A site made of exposed tyrosine rings, a proline and a glycine, interspersed with asparagines and arginines, poses a mixed chemical problem. A binder has to cover the nonpolar surfaces while leaving the polar groups with partners or access to water. Here that site belongs to a PadR N-terminal domain-containing transcription regulator from a Candidatus Bathyarchaeota archaeon.

The target sequence: MKIDRNSNLRVRVIKTFTDILVIKYLKNKPSSSGYQILRYLNETLSIPFSPGTIYNEVYTLERKGFIKSSGNQDCRYYSLTVQGEELLNETVGKKKEIQDIVAEILSK

The starting minibinder, 70 residues long: DPYSMADLPEEVKEKVLEKFAESENPKEFIREFLKKWYGGIPPEYPGYAEIYSEENVEKAVEYFRERANQ

The predicted pose of the binder on its target:
């Protein structure tokens, strides 16, 4: 179906940066729950993330040391670590490199 | 499938599989896992019922049964 191809591609590209989207949110809104992150991405950015995608991502980011949690299993709140801030800055600093990679992929 | 067990982090899948294999009531074990994993999602969330639906619970049970036979 022709109608959904552009939406599918948009979602695919955006989901490549799910980790960065979570980290950017937490930079601006520390001590936020997984549900608050999910709501922001879904409602403010209109990106159709599932709870599974976001909850798995925050788990992975915490295991890698980019975010840290407090609270209990029923309600966890996440904040950015120094390593998470560094990852964000490094990724933003590679904006041109990333743009060039996409341009190369799309070239004839 | 937004709640697929296959998409869980690998170390989570391994820990869940170990406890699943020891469980005397697989469906109840899976319901408790989902409750812990998706903690903080309120009933007002449009997909809330889907997380805990019999369909989702049964898919998760079948996923771990299949892996337990590996």
């Amino acid at each position: 179906m022709k109608i959904d191809r552009n939406s599918n591609l948009r979602v695919r590209v955006i989901k490549t940066f799910t980790d960065i989207l979570v980290i950017k949110y937490l930079k601006n809104k520390p001590s936020s729950s997984g549900y608050q992150i999910l709501r922001y991405l879904n409602e403010t950015l209109s990106i159709p993330f599932s709870p599974g995608t976001i909850y798995n991502e925050v788990y992975t980011l915490e295991r890698k040391g980019f975010i840290k949690s407090s609270g209990n299993q029923d309600c966890r709140y996440y904040s950015l670590t120094v390593q998470g801030e560094e990852l964000l800055n490094e990724t933003v600093g590679k904006k041109k490199e990333i743009q060039d990679i996409v341009a190369e992929i799309l070239s004839k | 499938d937004p709640y697929s067990m296959a998409d869980l982090p690998e170390e989570v899948k391994e820990k869940v599989l170990e406890k699943f294999a020891e469980s005397e009531n697989p469906k109840e074990f899976i319901r408790e896992f989902l409750k812990k994993w998706y903690g903080g999602i309120p009933p007002e969330y449009p997909g809330y019922a889907e997380i805990y639906s019999e369909e989702n619970v049964e898919k998760a049970v079948e996923y771990f049964r299949e892996r337990a036979n590996q």

Every structure and binding outcome described here comes from computational prediction, with nothing measured.

At the start, the binder's loop from Tyr38 to Tyr45 lies across target Tyr35, Leu38, Pro51, Gly52 and Tyr55. Binder Pro9, Glu11, Val12 and Trp37 gather around target Tyr59. Each round mutates the best design so far, called the reference, and is judged against it. Residues belong to the binder unless marked as the target's.

In round 1, the P42W variant is predicted to lose much of its affinity. Pro42 rests against target Tyr35, and with tryptophan there, no reliable bound arrangement emerges. Proline is compact and restricts the backbone, so the large indole may crowd the contact, loosen the loop, or both.

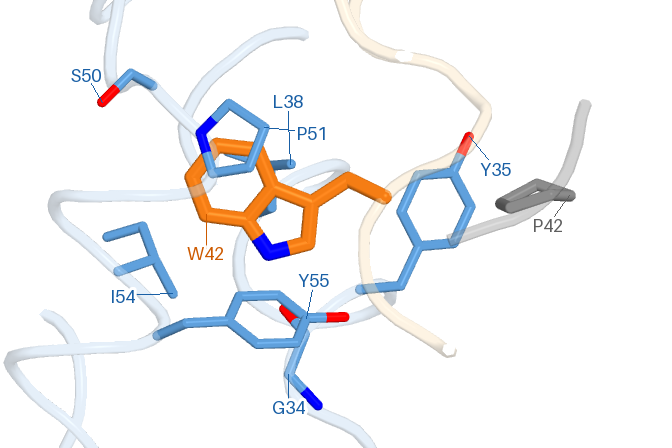
P42W overlaid on the reference pose near target Tyr35 and Pro51, with the old side chain gray, the new one orange and target residues blue. Each close-up shows one of several predicted models, with close polar atoms joined by dashes; the text follows the consensus of the predictions, so the two can differ.

In round 2, G39H probably leaves the binder holding the target more tightly in the model. His39 keeps the backbone hydrogen bond to target Tyr55 and adds packing against that ring and target Arg76. Glycine has no side chain to offer, and the imidazole's added surface seems to outweigh a lost backbone hydrogen bond between Gly40 and target Asp74. This variant becomes the reference.

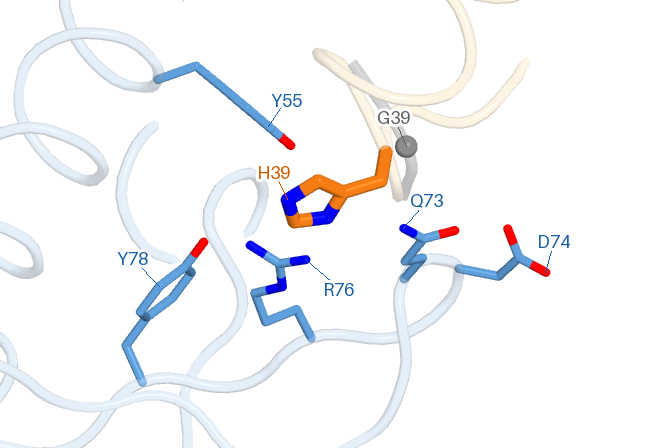
G39H beside target Tyr55, Arg76 and Tyr78.

Following Y3F in round 3, the target is expected to be bound about as well as by the reference. Either ring lies against target Pro51, suggesting that the hydroxyl adds little. The mutation is not kept.

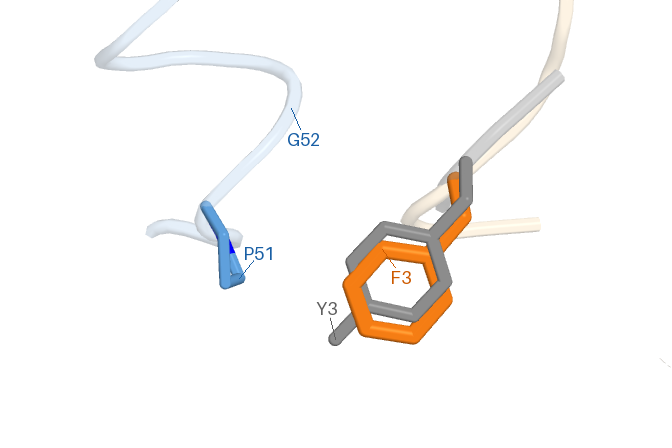
Y3F with target Pro51 and Gly52.

With P2Y/W37I/Y45Q/I51G in round 4, predicted binding weakens sharply, and the binder has no clear placement. Trp37 normally touches target Tyr59 and hydrogen-bonds to target Asn56, a bond that isoleucine's side chain cannot make. Tyr45's ring disappears too, so the blame cannot be pinned on one mutation.

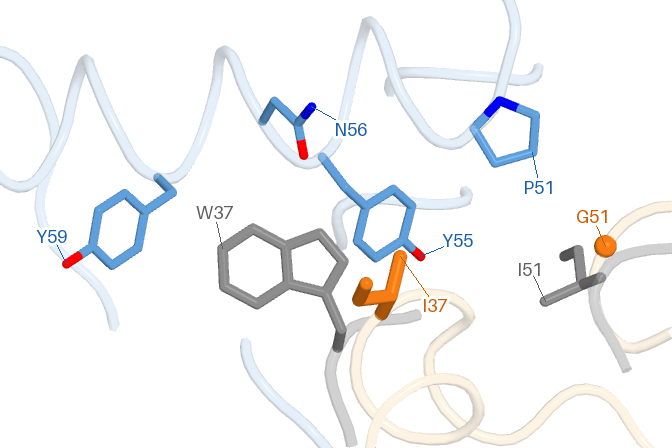
W37I and I51G on the reference pose, near target Pro51, Asn56 and Tyr59.

Round 5's D7P/E11N/P42F/Y45F variant loses a great deal of computed affinity. In the reference, Glu11 hydrogen-bonds to target Tyr59 and forms a salt bridge with target Arg63. Asparagine is shorter and uncharged, but replacing Pro42 is also suspect, and the modelled complex is too uncertain to separate the effects.

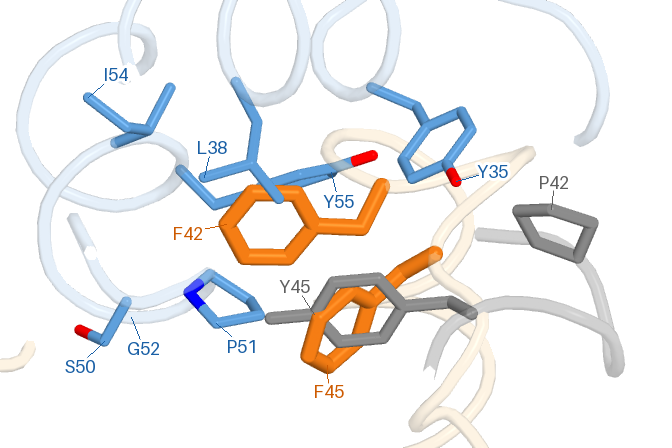
Y45F and P42F on the reference pose, near target Tyr35 and Leu38.

In round 6, P2K/Y3F/E11L/P42D is predicted to leave the binder holding on far less tightly, with no settled docking. Leucine cannot make Glu11's polar contacts, while aspartate puts a charge where Pro42 met the ring of target Tyr35. Either could be costly.

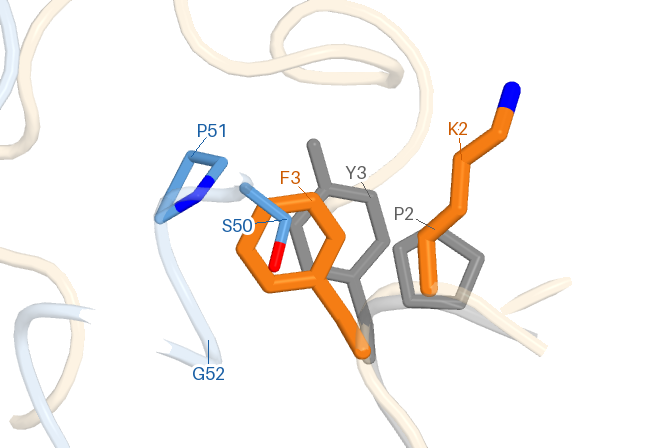
P2K and Y3F on the reference pose, by target Ser50, Pro51 and Gly52.

Following Y45I in round 7, the target is expected to be bound far worse than by the reference. Tyr45 spans target Tyr35, Leu38 and Pro51, whereas the isoleucine variant cannot be placed with confidence. A short, branched side chain probably cannot cover what the flat ring does, however hydrophobic it is.

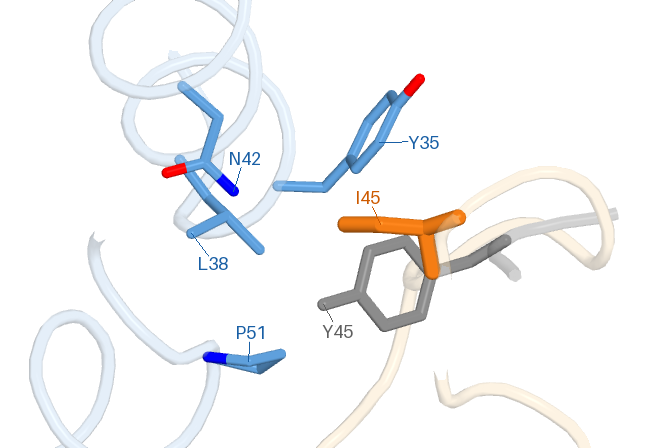
Y45I among target Tyr35, Leu38, Asn42 and Pro51.

With P2M/P9L/I41T/Y45H in round 8, modelled binding falls steeply, leaving no dependable complex. Ile41 ordinarily sits against target Pro51 and Tyr55. Smaller, more polar residues at both 41 and 45 may suit that patch poorly, though the loss of Pro9, which touches target Asn56 and Tyr59, could also matter.

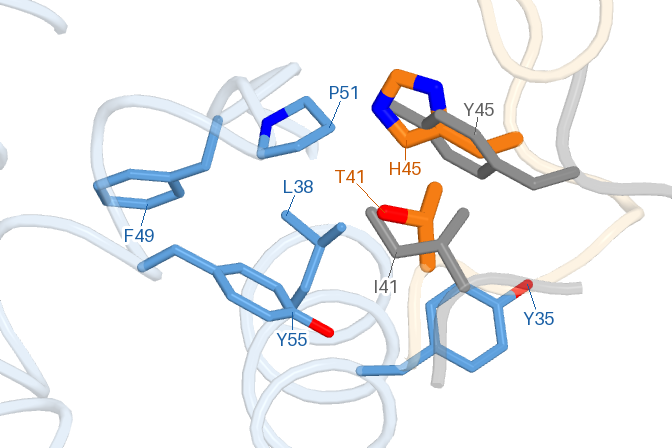
Y45H and I41T on the reference pose, near target Tyr35, Pro51 and Tyr55.

The D7F/L8A/E11P/P42E variant of round 9 suffers a large loss of predicted affinity, and its position on the target is unresolved. Proline at 11 removes the salt bridge to target Arg63 and may disturb the first helix, while a flexible, charged glutamate replaces the compact Pro42.

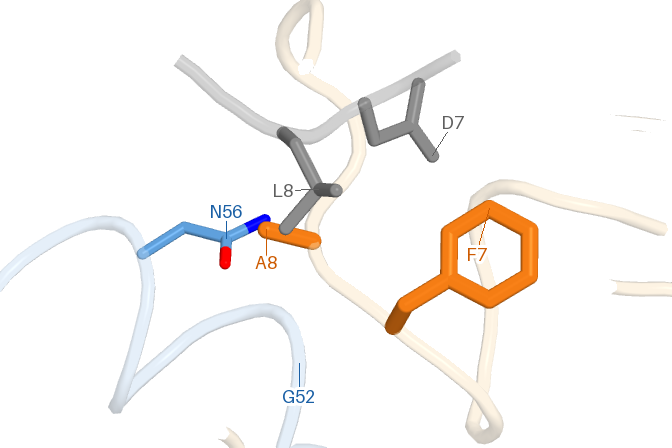
D7F and L8A on the reference pose, by target Gly52 and Asn56.

In round 10, D7Y/L8V/E11D/P42N leaves the computed grip much weaker, with no trustworthy new contacts. Asp7 bonds to target Asn56 through its backbone and Leu8 only grazes that residue, so neither side chain is an obvious cause. The shorter acid at 11 and the missing Pro42 are likelier candidates.

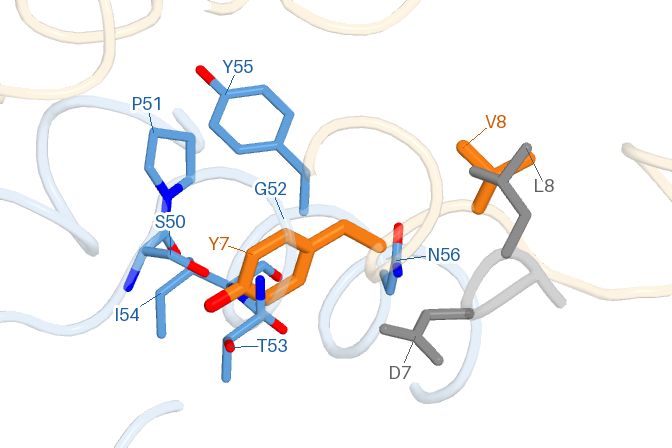
D7Y and L8V on the reference pose, near target Gly52 and Asn56.

Following Y45F in round 11, the target is predicted to be bound worse than by the reference. Phenylalanine still meets target Tyr35, Leu38 and Pro51, so the contacts do not explain the loss. The penalty is milder than with isoleucine, suggesting that the ring does much of the work and the hydroxyl adds something more.

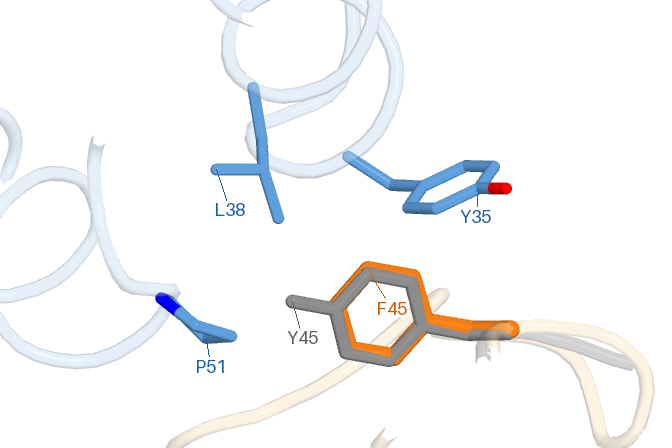
Y45F with target Tyr35, Leu38 and Pro51.

With Y3F/Y38F/A49P/Y52F in round 12, predicted binding improves. Phe38 keeps tyrosine's contacts with target Pro51, Gly52 and Tyr55, while the ring at 3 shifts from target Pro51 to target Gly52. Binder positions 49 and 52, in the third helix, make no lasting target contact before or after.

Elsewhere, His39 gains a hydrogen bond to target Tyr78, and Ile51 now reaches target Pro51. The binder may be seated a little differently, but no single mutation can take the credit. All four pass into the new reference.

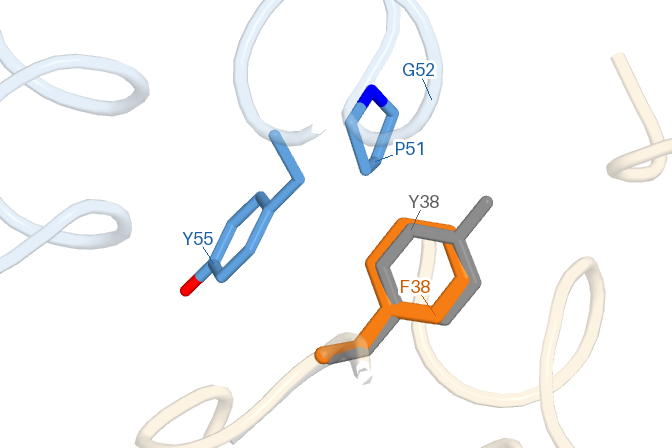
Y38F against target Pro51, Gly52 and Tyr55.

In round 13, the D1E variant roughly keeps its predicted affinity. Neither acid engages the target steadily from the end of the chain, which fits the lack of effect. The reference retains Asp1.

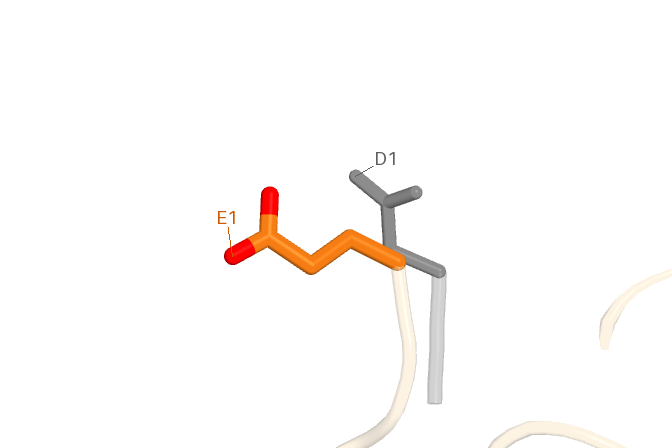
D1E, with no target residue near enough to draw.

In round 14, L8G/P9A/F38M/Y45I is expected to leave the binder attached far less tightly, and no convincing complex forms in the model. Both Phe38 and Tyr45 lose the rings that lay against target Pro51. Y45I was very damaging alone in round 7 and may be enough to explain this result.

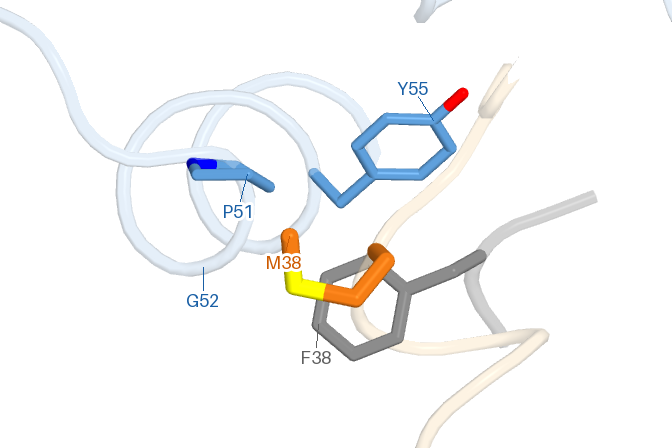
F38M on the reference pose, by target Pro51, Gly52 and Tyr55.

Following D7Q/P9A/G40R/P42Y in round 15, the target is predicted to be bound much worse than by the reference, in an uncertain orientation. Gly40 only brushes target Tyr35 and Tyr55, but glycine and proline often define a loop's shape. Bulky replacements at 40 and 42 may distort this one.

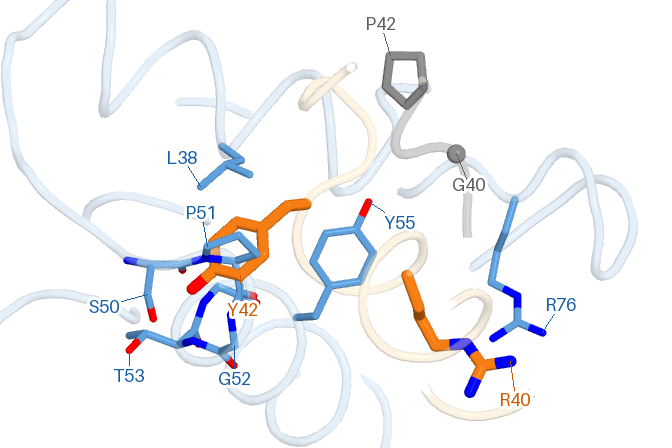
P42Y and G40R on the reference pose, near target Leu38, Tyr55 and Arg76.

With E11Q in round 16, computed binding holds about steady. Gln11 hydrogen-bonds to target Arg63 in place of the salt bridge and gives up the contacts with target Tyr59. A negative charge therefore looks dispensable here, at least when a polar side chain of similar length stands in. The reference keeps Glu11.

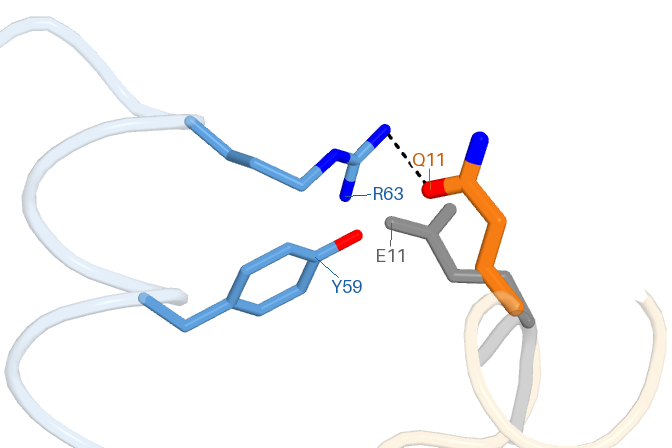
E11Q with target Tyr59 and Arg63.

Round 17's D7E/L8Y/E11A/F38L variant loses much of its predicted affinity and has no well-defined binding mode. Alanine cannot bond to target Arg63 as glutamate and glutamine do, and leucine lacks the flat face that Phe38 lays over target Pro51 and Gly52. Extra bulk at 8 might contribute as well.

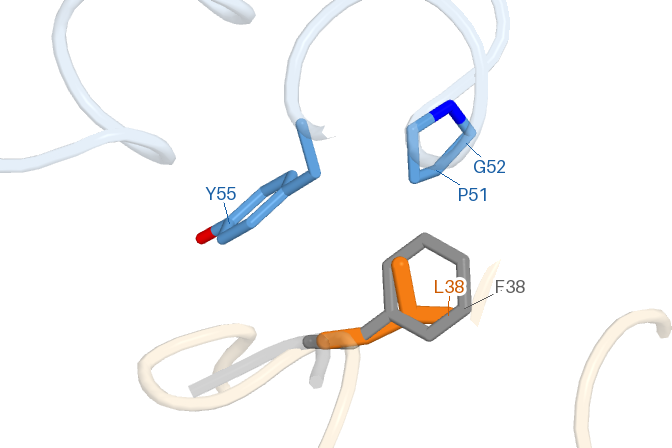
F38L near target Pro51, Gly52 and Tyr55.

The best design overall is the one from round 12. It carries Y3F/Y38F/G39H/A49P/Y52F, has a confidently modelled interface, and is predicted to bind far better than the start.

Its sequence: DPFSMADLPEEVKEKVLEKFAESENPKEFIREFLKKWFHGIPPEYPGYPEIFSEENVEKAVEYFRERANQ

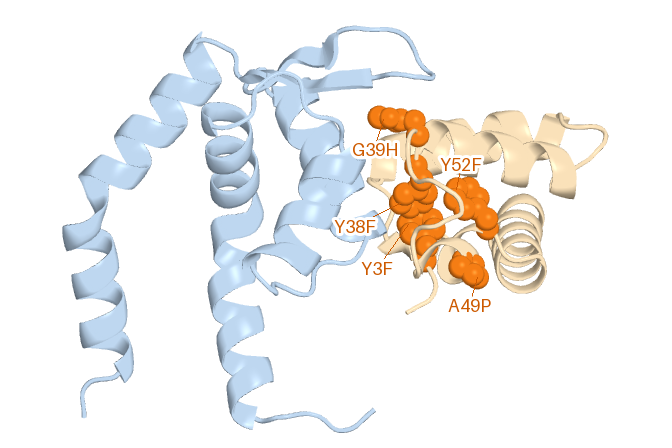
The whole final complex, with the target pale blue, the binder pale orange and side chains that differ from the start as orange spheres.

The predictions favor a binder whose loop from 38 to 45 fits closely around target Tyr35, Pro51 and Tyr55. The firmest evidence, from single mutations, supports histidine over glycine at 39, proline over tryptophan at 42, and tyrosine over phenylalanine or isoleucine at 45. An aromatic ring at 38, glycine at 40 and a hydrophobic isoleucine at 41 also look worth keeping, though these positions change only in combinations.

Around target Asn56, Tyr59 and Arg63, the favored design uses the backbone of Asp7, the nonpolar Pro9 and Val12, and the hydrogen-bonding indole of Trp37, none of them tested alone. Position 11 accepts glutamate or glutamine, and position 3 tyrosine or phenylalanine. Above all, the predictions argue against replacing Pro42 or Tyr45: every variant that changes either one fares worse.